The target is a Cupin 2 barrel domain-containing protein from Halococcus.

Target sequence: MSYTKVNYEETESTQGLHFLRDPLGCEDHGVSVLDAEPNWDGFEHDHADEGEEEVYVLVDGAATITVDDEDVAMDVGDAVRVSPGTTRQITTGDEGAQFVITGAP

Starting minibinder sequence: NKLSQEELDAVRDYLESEARKLSRKERRKFIHELIRIANAIHASGLYPELENVVVSVIIHFRSA

Predicted structure:
Amino acid sequence: MSYTKVNYEETESTQGLHFLRDPLGCEDHGVSVLDAEPNWDGFEHDHADEGEEEVYVLVDGAATITVDDEDVAMDVGDAVRVSPGTTRQITTGDEGAQFVITGAP
Amino acid sequence: NKLSQEELDAVRDYLESEARKLSRKERRKFIHELIRIANAIHASGLYPELENVVVSVIIHFRSA
């Protein structure tokens, strides 16, 4: 089969974060969808152990991504690249937010 | 019903140690099992601090 299609709403999730790499069978990268509730504080974390570069694309709502203690306000259409060892945290206001998150390897 | 911070730290340290021992492919399977555990803890309504510890490990080791 030359393609695989999934709807993220049908995939396993935790706290609004849906991981699509395995359902899609991706070998070289991954994609996640985050449906973040209004007034949500995400976990501060990095990906140093996985060595994964990520891009956060805001597709609905509004959010702030804090990168190494610098707050970066995001509006729909904004994309932020974060290197693997860099700490990041997403927080939302009254609207919540939806992100598409890509990562490689 | 409330776990001490020492108990929560021990769980976090254990899960992170186990995750680091695994290959990248095996770790993804481990993370999927942790998601099921976090969702079970969530459904219990009893241990939100433990749920958060498990989810923090998931987020740290997840692959996009």
């Amino acid at each position: 089969m030359s393609y695989t299609k999934v709807n993220y709403e049908e995939t396993e999730s935790t706290q609004g974060l849906h991981f699509l790499r395995d359902p899609l069978g991706c070998e070289d990268h991954g994609v996640s969808v985050l449906d973040a509730e209004p007034n949500w504080d995400g976990f501060e974390h990095d990906h140093a152990d996985e060595g994964e570069e990520e891009v956060y694309v805001l597709v609905d709502g509004a959010a702030t991504i804090t990168v190494d203690d610098e707050d970066v306000a995001m509006d729909v259409g904004d994309a932020v690249r974060v290197s693997p060892g860099t700490t990041r945290q997403i927080t939302t206001g009254d609207e919540g937010a939806q992100f598409v998150i890509t990562g490689a390897p | 019903n409330k776990l001490s911070q020492e108990e929560l730290d021990a769980v976090r340290d254990y899960l992170e140690s186990e995750a680091r021992k695994l290959s990248r492919k095996e770790r993804r399977k481990f993370i999927h099992e942790l998601i099921r555990i976090a969702n079970a803890i969530h459904a219990s309504g009893l241990y939100p601090e433990l749920e958060n510890v498990v989810v923090s490990v998931i987020i740290h080791f997840r692959s996009a």

All structures and effects on binding described here came from a prediction model, and none was measured in a laboratory.

## Candidate 1: I35F

Ile35, in helix 2 of the binder, rested against the target's Glu12 and Phe19. With I35F, predicted affinity fell, and the starting design was kept.

The phenyl ring kept both contacts and reached target Ser13 and Thr14, but binder His32 lost its hydrogen bond to Glu12. The bulkier side chain may have disturbed the fit of the neighbouring helical turn.

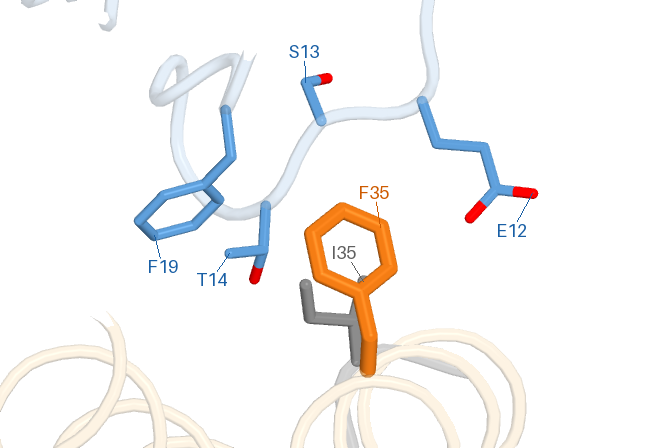
I35F beside target Glu12, Ser13, Thr14 and Phe19, with the old side chain in gray, the new one in orange and target residues in blue. In every panel, a dashed line is a polar contact in that particular model; the text goes by what most predictions agree on, which may be fewer bonds.

## Candidate 2: H60R+A64V

His60, in binder helix 3, made hydrogen bonds with target Asp46, His47 and Asp49. The binder's terminal Ala64 bonded through its backbone to target Val31, Ser32 and Glu52 and touched Thr102. Per the model, H60R+A64V probably left recognition of the target intact, and the pair was not adopted.

Arg60 formed a salt bridge with Asp49 but lost touch with Asp46. Val64 kept the backbone bonds and added packing that included target Gly30, Ile101 and Gly103. The effects may both have been small, or may have cancelled.

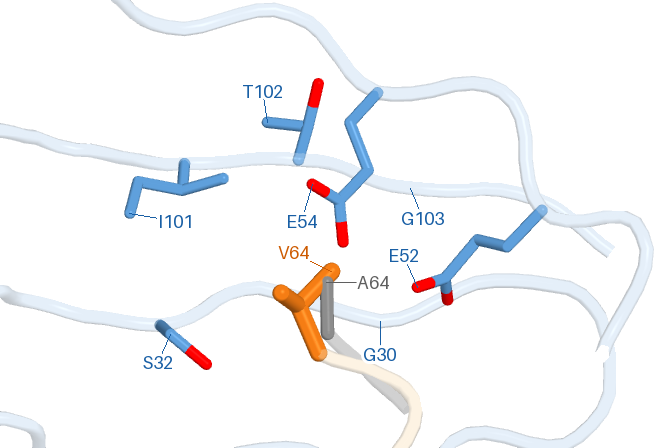
A64V among target Gly30, Ser32, Glu52, Glu54, Ile101, Thr102 and Gly103.

## Candidate 3: H60R+S63D

The same replacement of binder His60 came with a change at Ser63, a residue of the binder's tail that hydrogen-bonded to target Arg21. The predicted outcome of H60R+S63D was a more stable complex, and this became the best design so far.

Arg60 formed salt bridges with target Asp46 and Asp49, while Asp63 formed one with Arg21 despite lying near the target's acidic Glu52. Pairing opposite charges probably helped, though this candidate alone could not divide the credit.

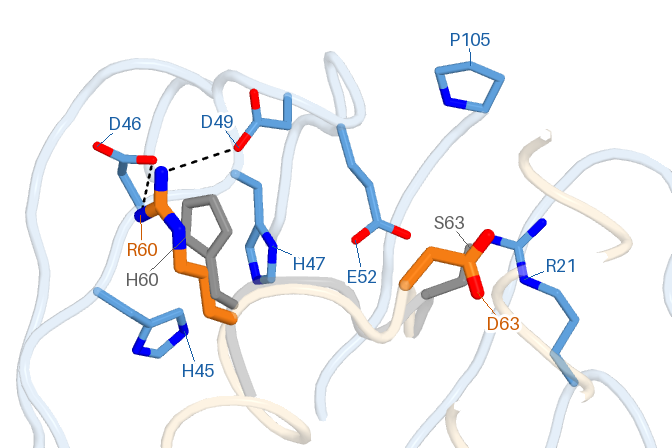
H60R+S63D with target Arg21, Asp46, His47, Asp49 and Glu52.

## Candidate 4: R24F

Arg24, in binder helix 2, hydrogen-bonded to the backbone of target Glu50 and Pro105, but sat near the like charge of target Arg21. R24F tended to leave predicted binding alone and was not carried forward.

Phe24 gave up those bonds and leaned against Arg21. Relief from repulsion, together with the new packing, may have offset the polar contacts it lost.

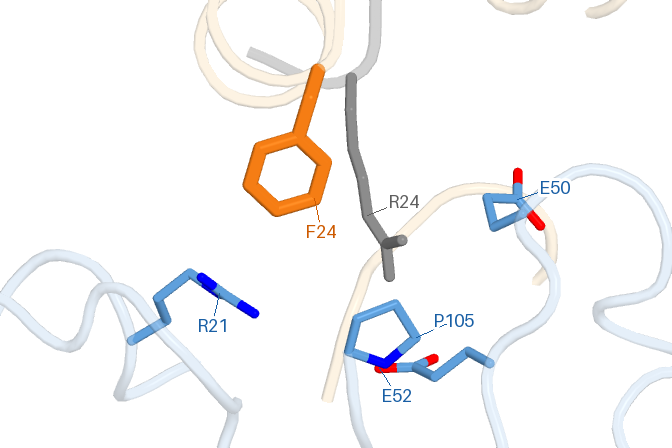
R24F near target Arg21, Glu50, Glu52 and Pro105.

## Candidate 5: E51D

Glu51, in binder helix 3, only grazed target Gln15. Relative to the best design so far, E51D reduced predicted binding and was dropped.

The shorter Asp51 had similarly little contact with Gln15, and binder Ile58 lost its contact with target Thr14. The contacts at position 51 itself did not explain the result.

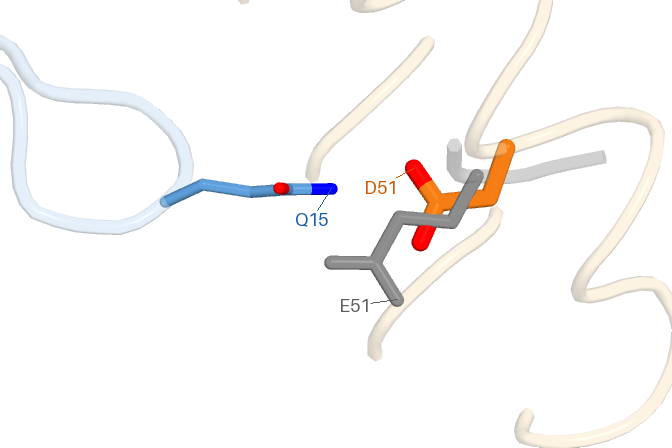
E51D beside target Gln15.

## Candidate 6: S56I+R62D

Ser56, in binder helix 3, lay against target Phe43. Arg62, in the binder's tail, touched target Phe19 and formed a salt bridge with Asp22. With S56I+R62D, computed affinity held steady, and neither substitution was kept.

Both new residues retained their aromatic neighbours, but the salt bridge disappeared. New hydrogen bonds, from binder Glu51 to target Gln15 and between the backbones of binder Ala64 and target Ser32, may have compensated.

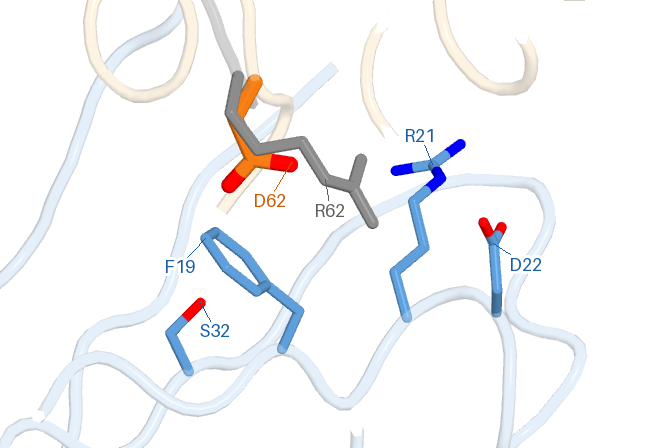
R62D with target Phe19, Arg21, Asp22 and Ser32.

## Candidate 7: R20H+H32Y

Arg20, in binder helix 1, formed a salt bridge with target Asp49, and His32, in helix 2, hydrogen-bonded to target Glu12. Per the model, R20H+H32Y probably enhanced recognition of the target. Both substitutions joined H60R+S63D in the best design so far.

Tyr32 lay against target Glu12 and Asp22 and hydrogen-bonded to the backbone of Phe19, while binder Arg36 gained a salt bridge with Glu12. His20 hardly reached Asp49. Tyrosine's broad ring and longer reach offered a plausible explanation, but neither substitution was tested alone.

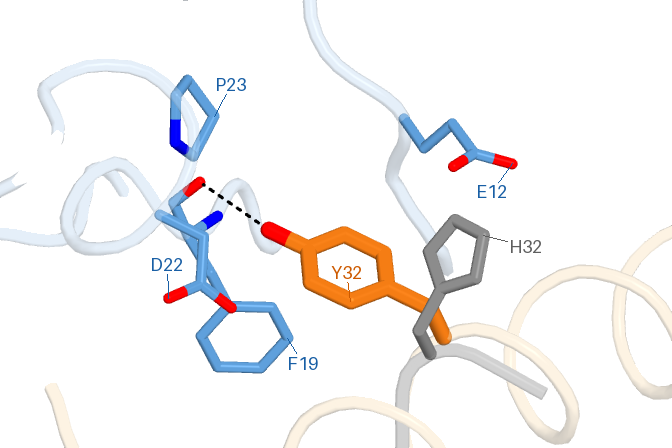
H32Y among target Glu12, Phe19, Asp22 and Pro23.

## Candidate 8: D63S

D63S restored the binder's original serine where Asp63 had formed a salt bridge with target Arg21. The modelled outcome was a less stable complex, so aspartate stayed.

Ser63 still touched Arg21 but could not pair with its charge, and the bridge from binder Arg24 to target Glu52 also vanished. This reversion isolated position 63 and suggested that the aspartate contributed in its own right.

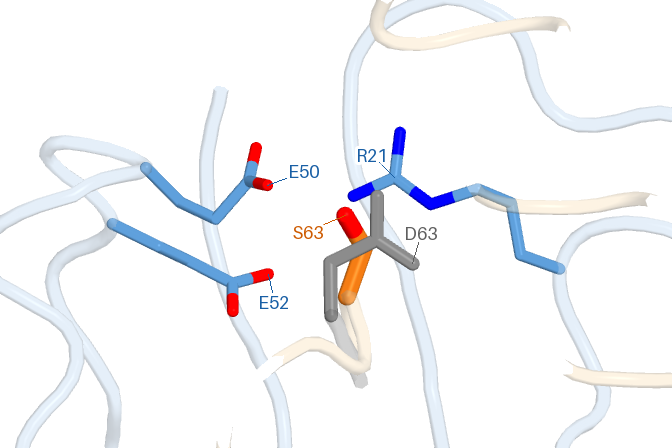
D63S near target Arg21, Glu50 and Glu52.

## Candidate 9: I59T

Ile59, in binder helix 3, nestled against target Leu17, Phe43 and His45. I59T tended to make little difference to predicted binding, and isoleucine was retained.

Threonine kept Phe43 and His45 but no longer reached Leu17. Both side chains branch close to the backbone, so the smaller one apparently preserved enough of the shape.

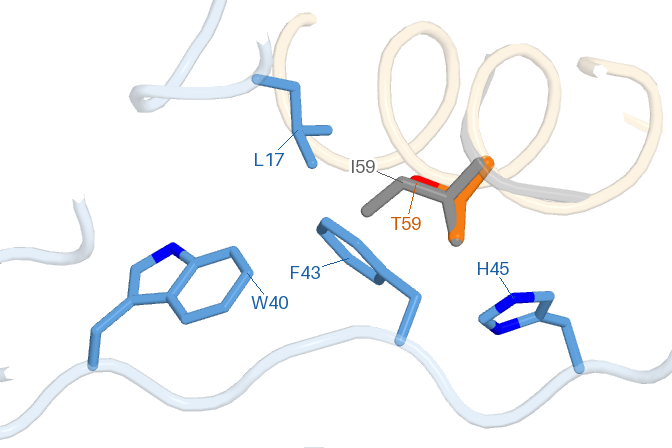
I59T among target Leu17, Trp40, Phe43 and His45.

## Candidate 10: R27H+R28D

In binder helix 2, Arg27 made marginal contact with target Glu50, while Arg28 lay against target Arg21 and formed a salt bridge with Asp22. Compared with the best design so far, R27H+R28D reduced predicted binding and was set aside.

His27 had no lasting contact, and Asp28 put a negative charge beside Asp22. Binder Arg24 also lost its bonds to target Glu50 and Glu52. Turning attraction into repulsion at position 28 was a likely cause, although His27 may have contributed.

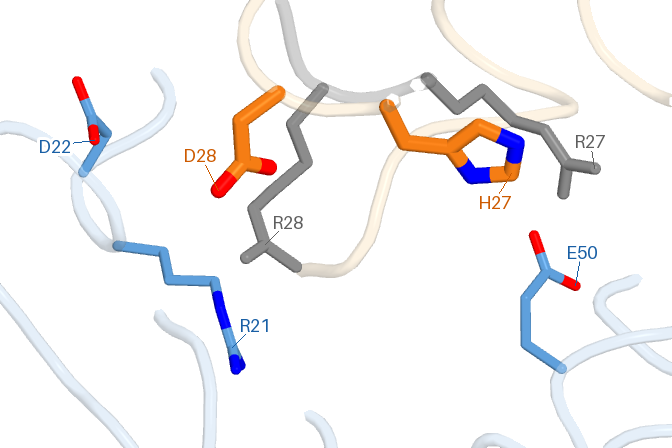
R27H+R28D with target Arg21, Asp22 and Glu50.

## Candidate 11: Y32V+R60Y

Tyr32, in binder helix 2, engaged target Glu12, Phe19 and Asp22. Arg60, in helix 3, by now only skimmed target His45, Asp46, His47 and Glu50. With Y32V+R60Y, predicted affinity fell sharply, and the pair was discarded.

Val32 scarcely reached Glu12 and had no hydroxyl to bond with the Phe19 backbone. Tyr60 touched Asp46 and bonded through its backbone to His47. Losing Tyr32 seemed the likelier cause, but the two effects were not separated.

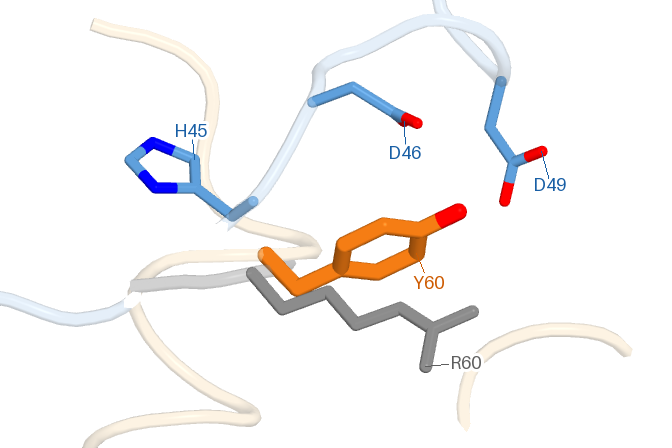
R60Y beside target His45, Asp46 and Asp49.

## Candidate 12: R28L+D63E

Binder Arg28 in helix 2 and Asp63 in the tail formed salt bridges with target Asp22 and Arg21, respectively. Per the model, R28L+D63E probably impaired recognition of the target, so neither was kept.

Leu28 lost its bridge and only brushed Asp22. Glu63 kept its bridge but pressed against the target's acidic Glu50 and Glu52, to which binder Arg24 lost its bonds. The missing positive charge, the longer acid, or both could have been responsible.

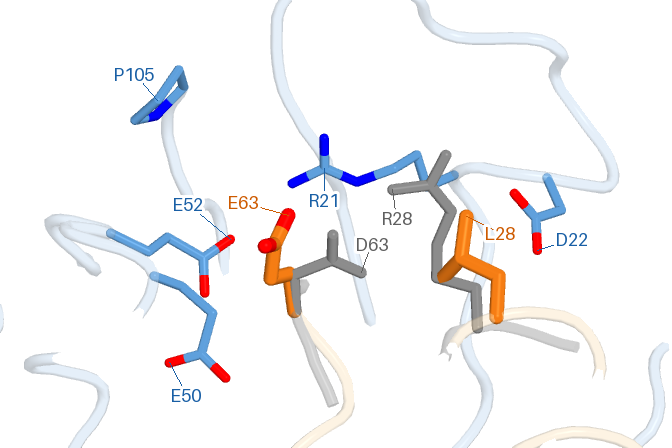
R28L+D63E with target Arg21, Asp22, Glu50, Glu52 and Pro105.

## Candidate 13: R24E+R28Y

In binder helix 2, Arg24 bonded to target Glu50, Glu52 and Pro105, and Arg28 paired with target Asp22. The computed outcome of R24E+R28Y was a destabilized complex, and both arginines stayed.

Glu24 made no persistent contact, and Tyr28 touched Asp22 without a salt bridge. Binder Asp63 now sat close to the like charges of Glu50 and Glu52. The arginines had probably helped balance this cluster of acids.

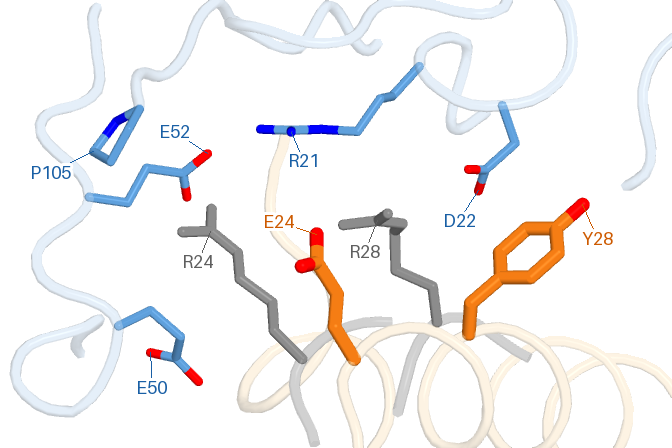
R24E+R28Y near target Arg21, Asp22, Glu50, Glu52 and Pro105.

## Candidate 14: I59E+D63E

Ile59, in binder helix 3, contacted target Leu17, Phe43 and His45, and Asp63, in the tail, paired with target Arg21. I59E+D63E tended to worsen predicted binding and was not adopted.

Glu59 lost Leu17, as threonine had without evident cost, but also placed a charge against a largely nonpolar patch. Glu63 again kept the Arg21 bridge while crowding target Glu52. Either acid could have been unfavourable, and D63E was never tested alone.

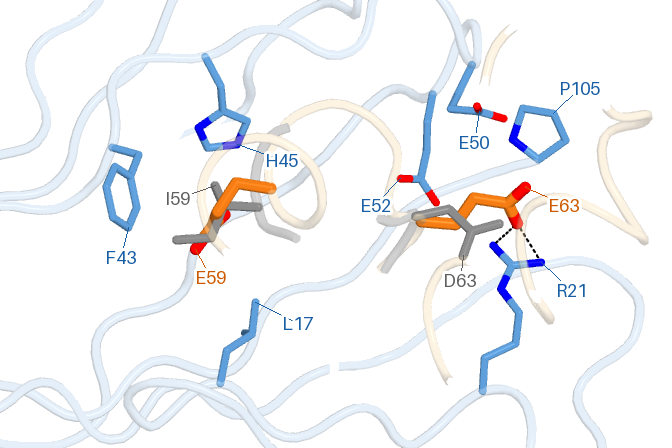
I59E+D63E with target Leu17, Arg21, Phe43, His45 and Glu52.

## Candidate 15: R62G

In the best design so far, Arg62 of the binder's tail touched target Phe19 and His47 and formed a salt bridge with Glu54. Relative to that design, R62G greatly improved predicted binding and was carried forward.

Gly62 made only faint contacts, but binder Ile31 now reached Phe19, and binder Ile58 regained target Thr14. Removing the side chain may have let the helices settle closer, or glycine's flexibility may have eased the tail's fit. Aspartate, which brought no gain here alongside S56I, would have offered less room and less freedom than glycine.

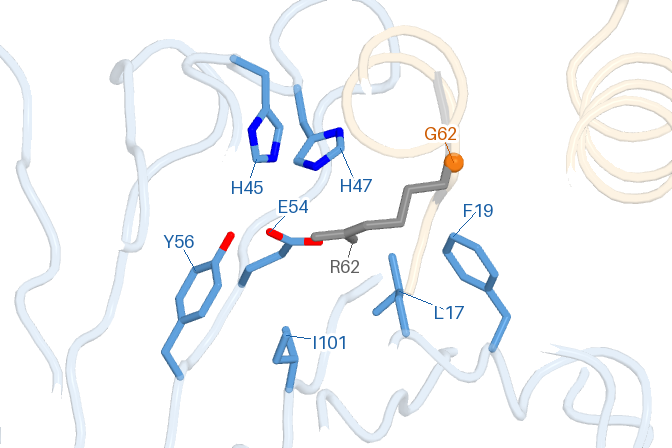
R62G among target Leu17, Phe19, His45, His47, Glu54, Tyr56 and Ile101.

## Candidate 16: N52Y

Asn52, in binder helix 3, hydrogen-bonded to target Gln15 and touched Phe43. With N52Y, modelled affinity fell, so asparagine was kept.

Tyr52 still met Phe43 but lost the hydrogen bond. Binder Ile31, Val55 and Ile59 also lost contact with target Phe19, Thr14 and Trp40, respectively, suggesting that the large ring disturbed packing beyond its own site.

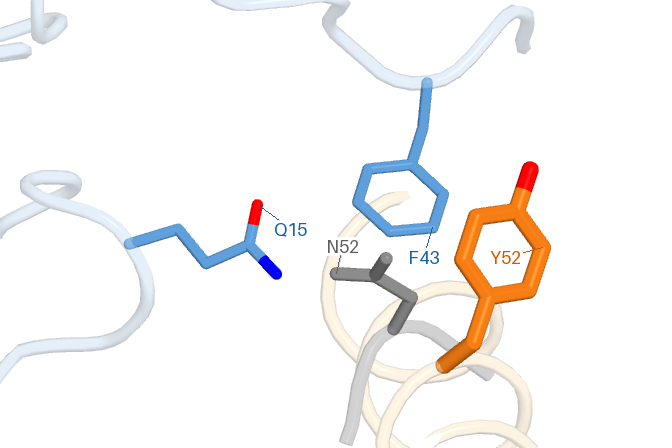
N52Y beside target Gln15 and Phe43.

## The resulting design

The best design overall was candidate 15, carrying R20H+H32Y+H60R+R62G+S63D. It was predicted to bind far better than the starting design, and its interface was modelled with confidence.

Final sequence: NKLSQEELDAVRDYLESEAHKLSRKERRKFIYELIRIANAIHASGLYPELENVVVSVIIRFGDA

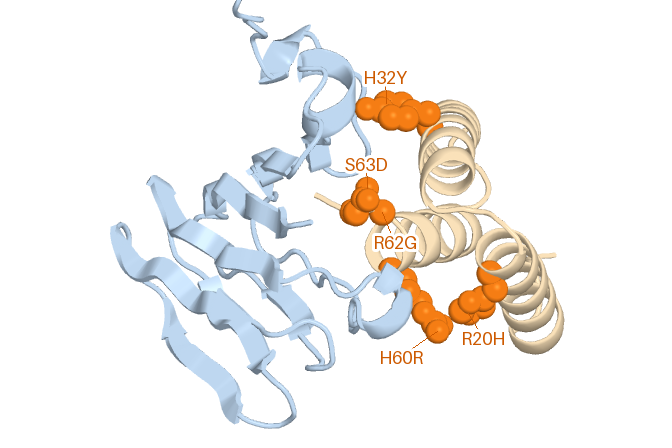
The whole final complex, with the target in pale blue, the binder in pale orange and side chains that differ from the start as orange spheres.

## What this target wanted from a binder

The predictions favoured a nonpolar centre, with binder Ile31, Ile35 and Ile58 around target Phe19, and binder Val55 and Ile59 against target Phe43. Threonine was tolerated at position 59. Beside this centre they favoured hydrogen-bonding side chains, with binder Tyr32 reaching the Phe19 backbone and binder Asn52 reaching target Gln15.

At the charged edge, they favoured binder Arg28 opposite target Asp22 and the short acid Asp63 opposite target Arg21. Binder position 24 accepted arginine or phenylalanine. The tail did best with glycine at 62, while the backbone of Ala64 bonded to the target strand at Val31 and Ser32. The separate value of binder His20 and Arg60 remained unresolved.

The predictions disfavoured aromatic rings at binder positions 35 and 52, aspartate at 51 and serine at 63. On the weaker evidence of paired substitutions, they also argued against acids at 24, 28 and 59, glutamate at 63, and the loss of Arg28 or Tyr32.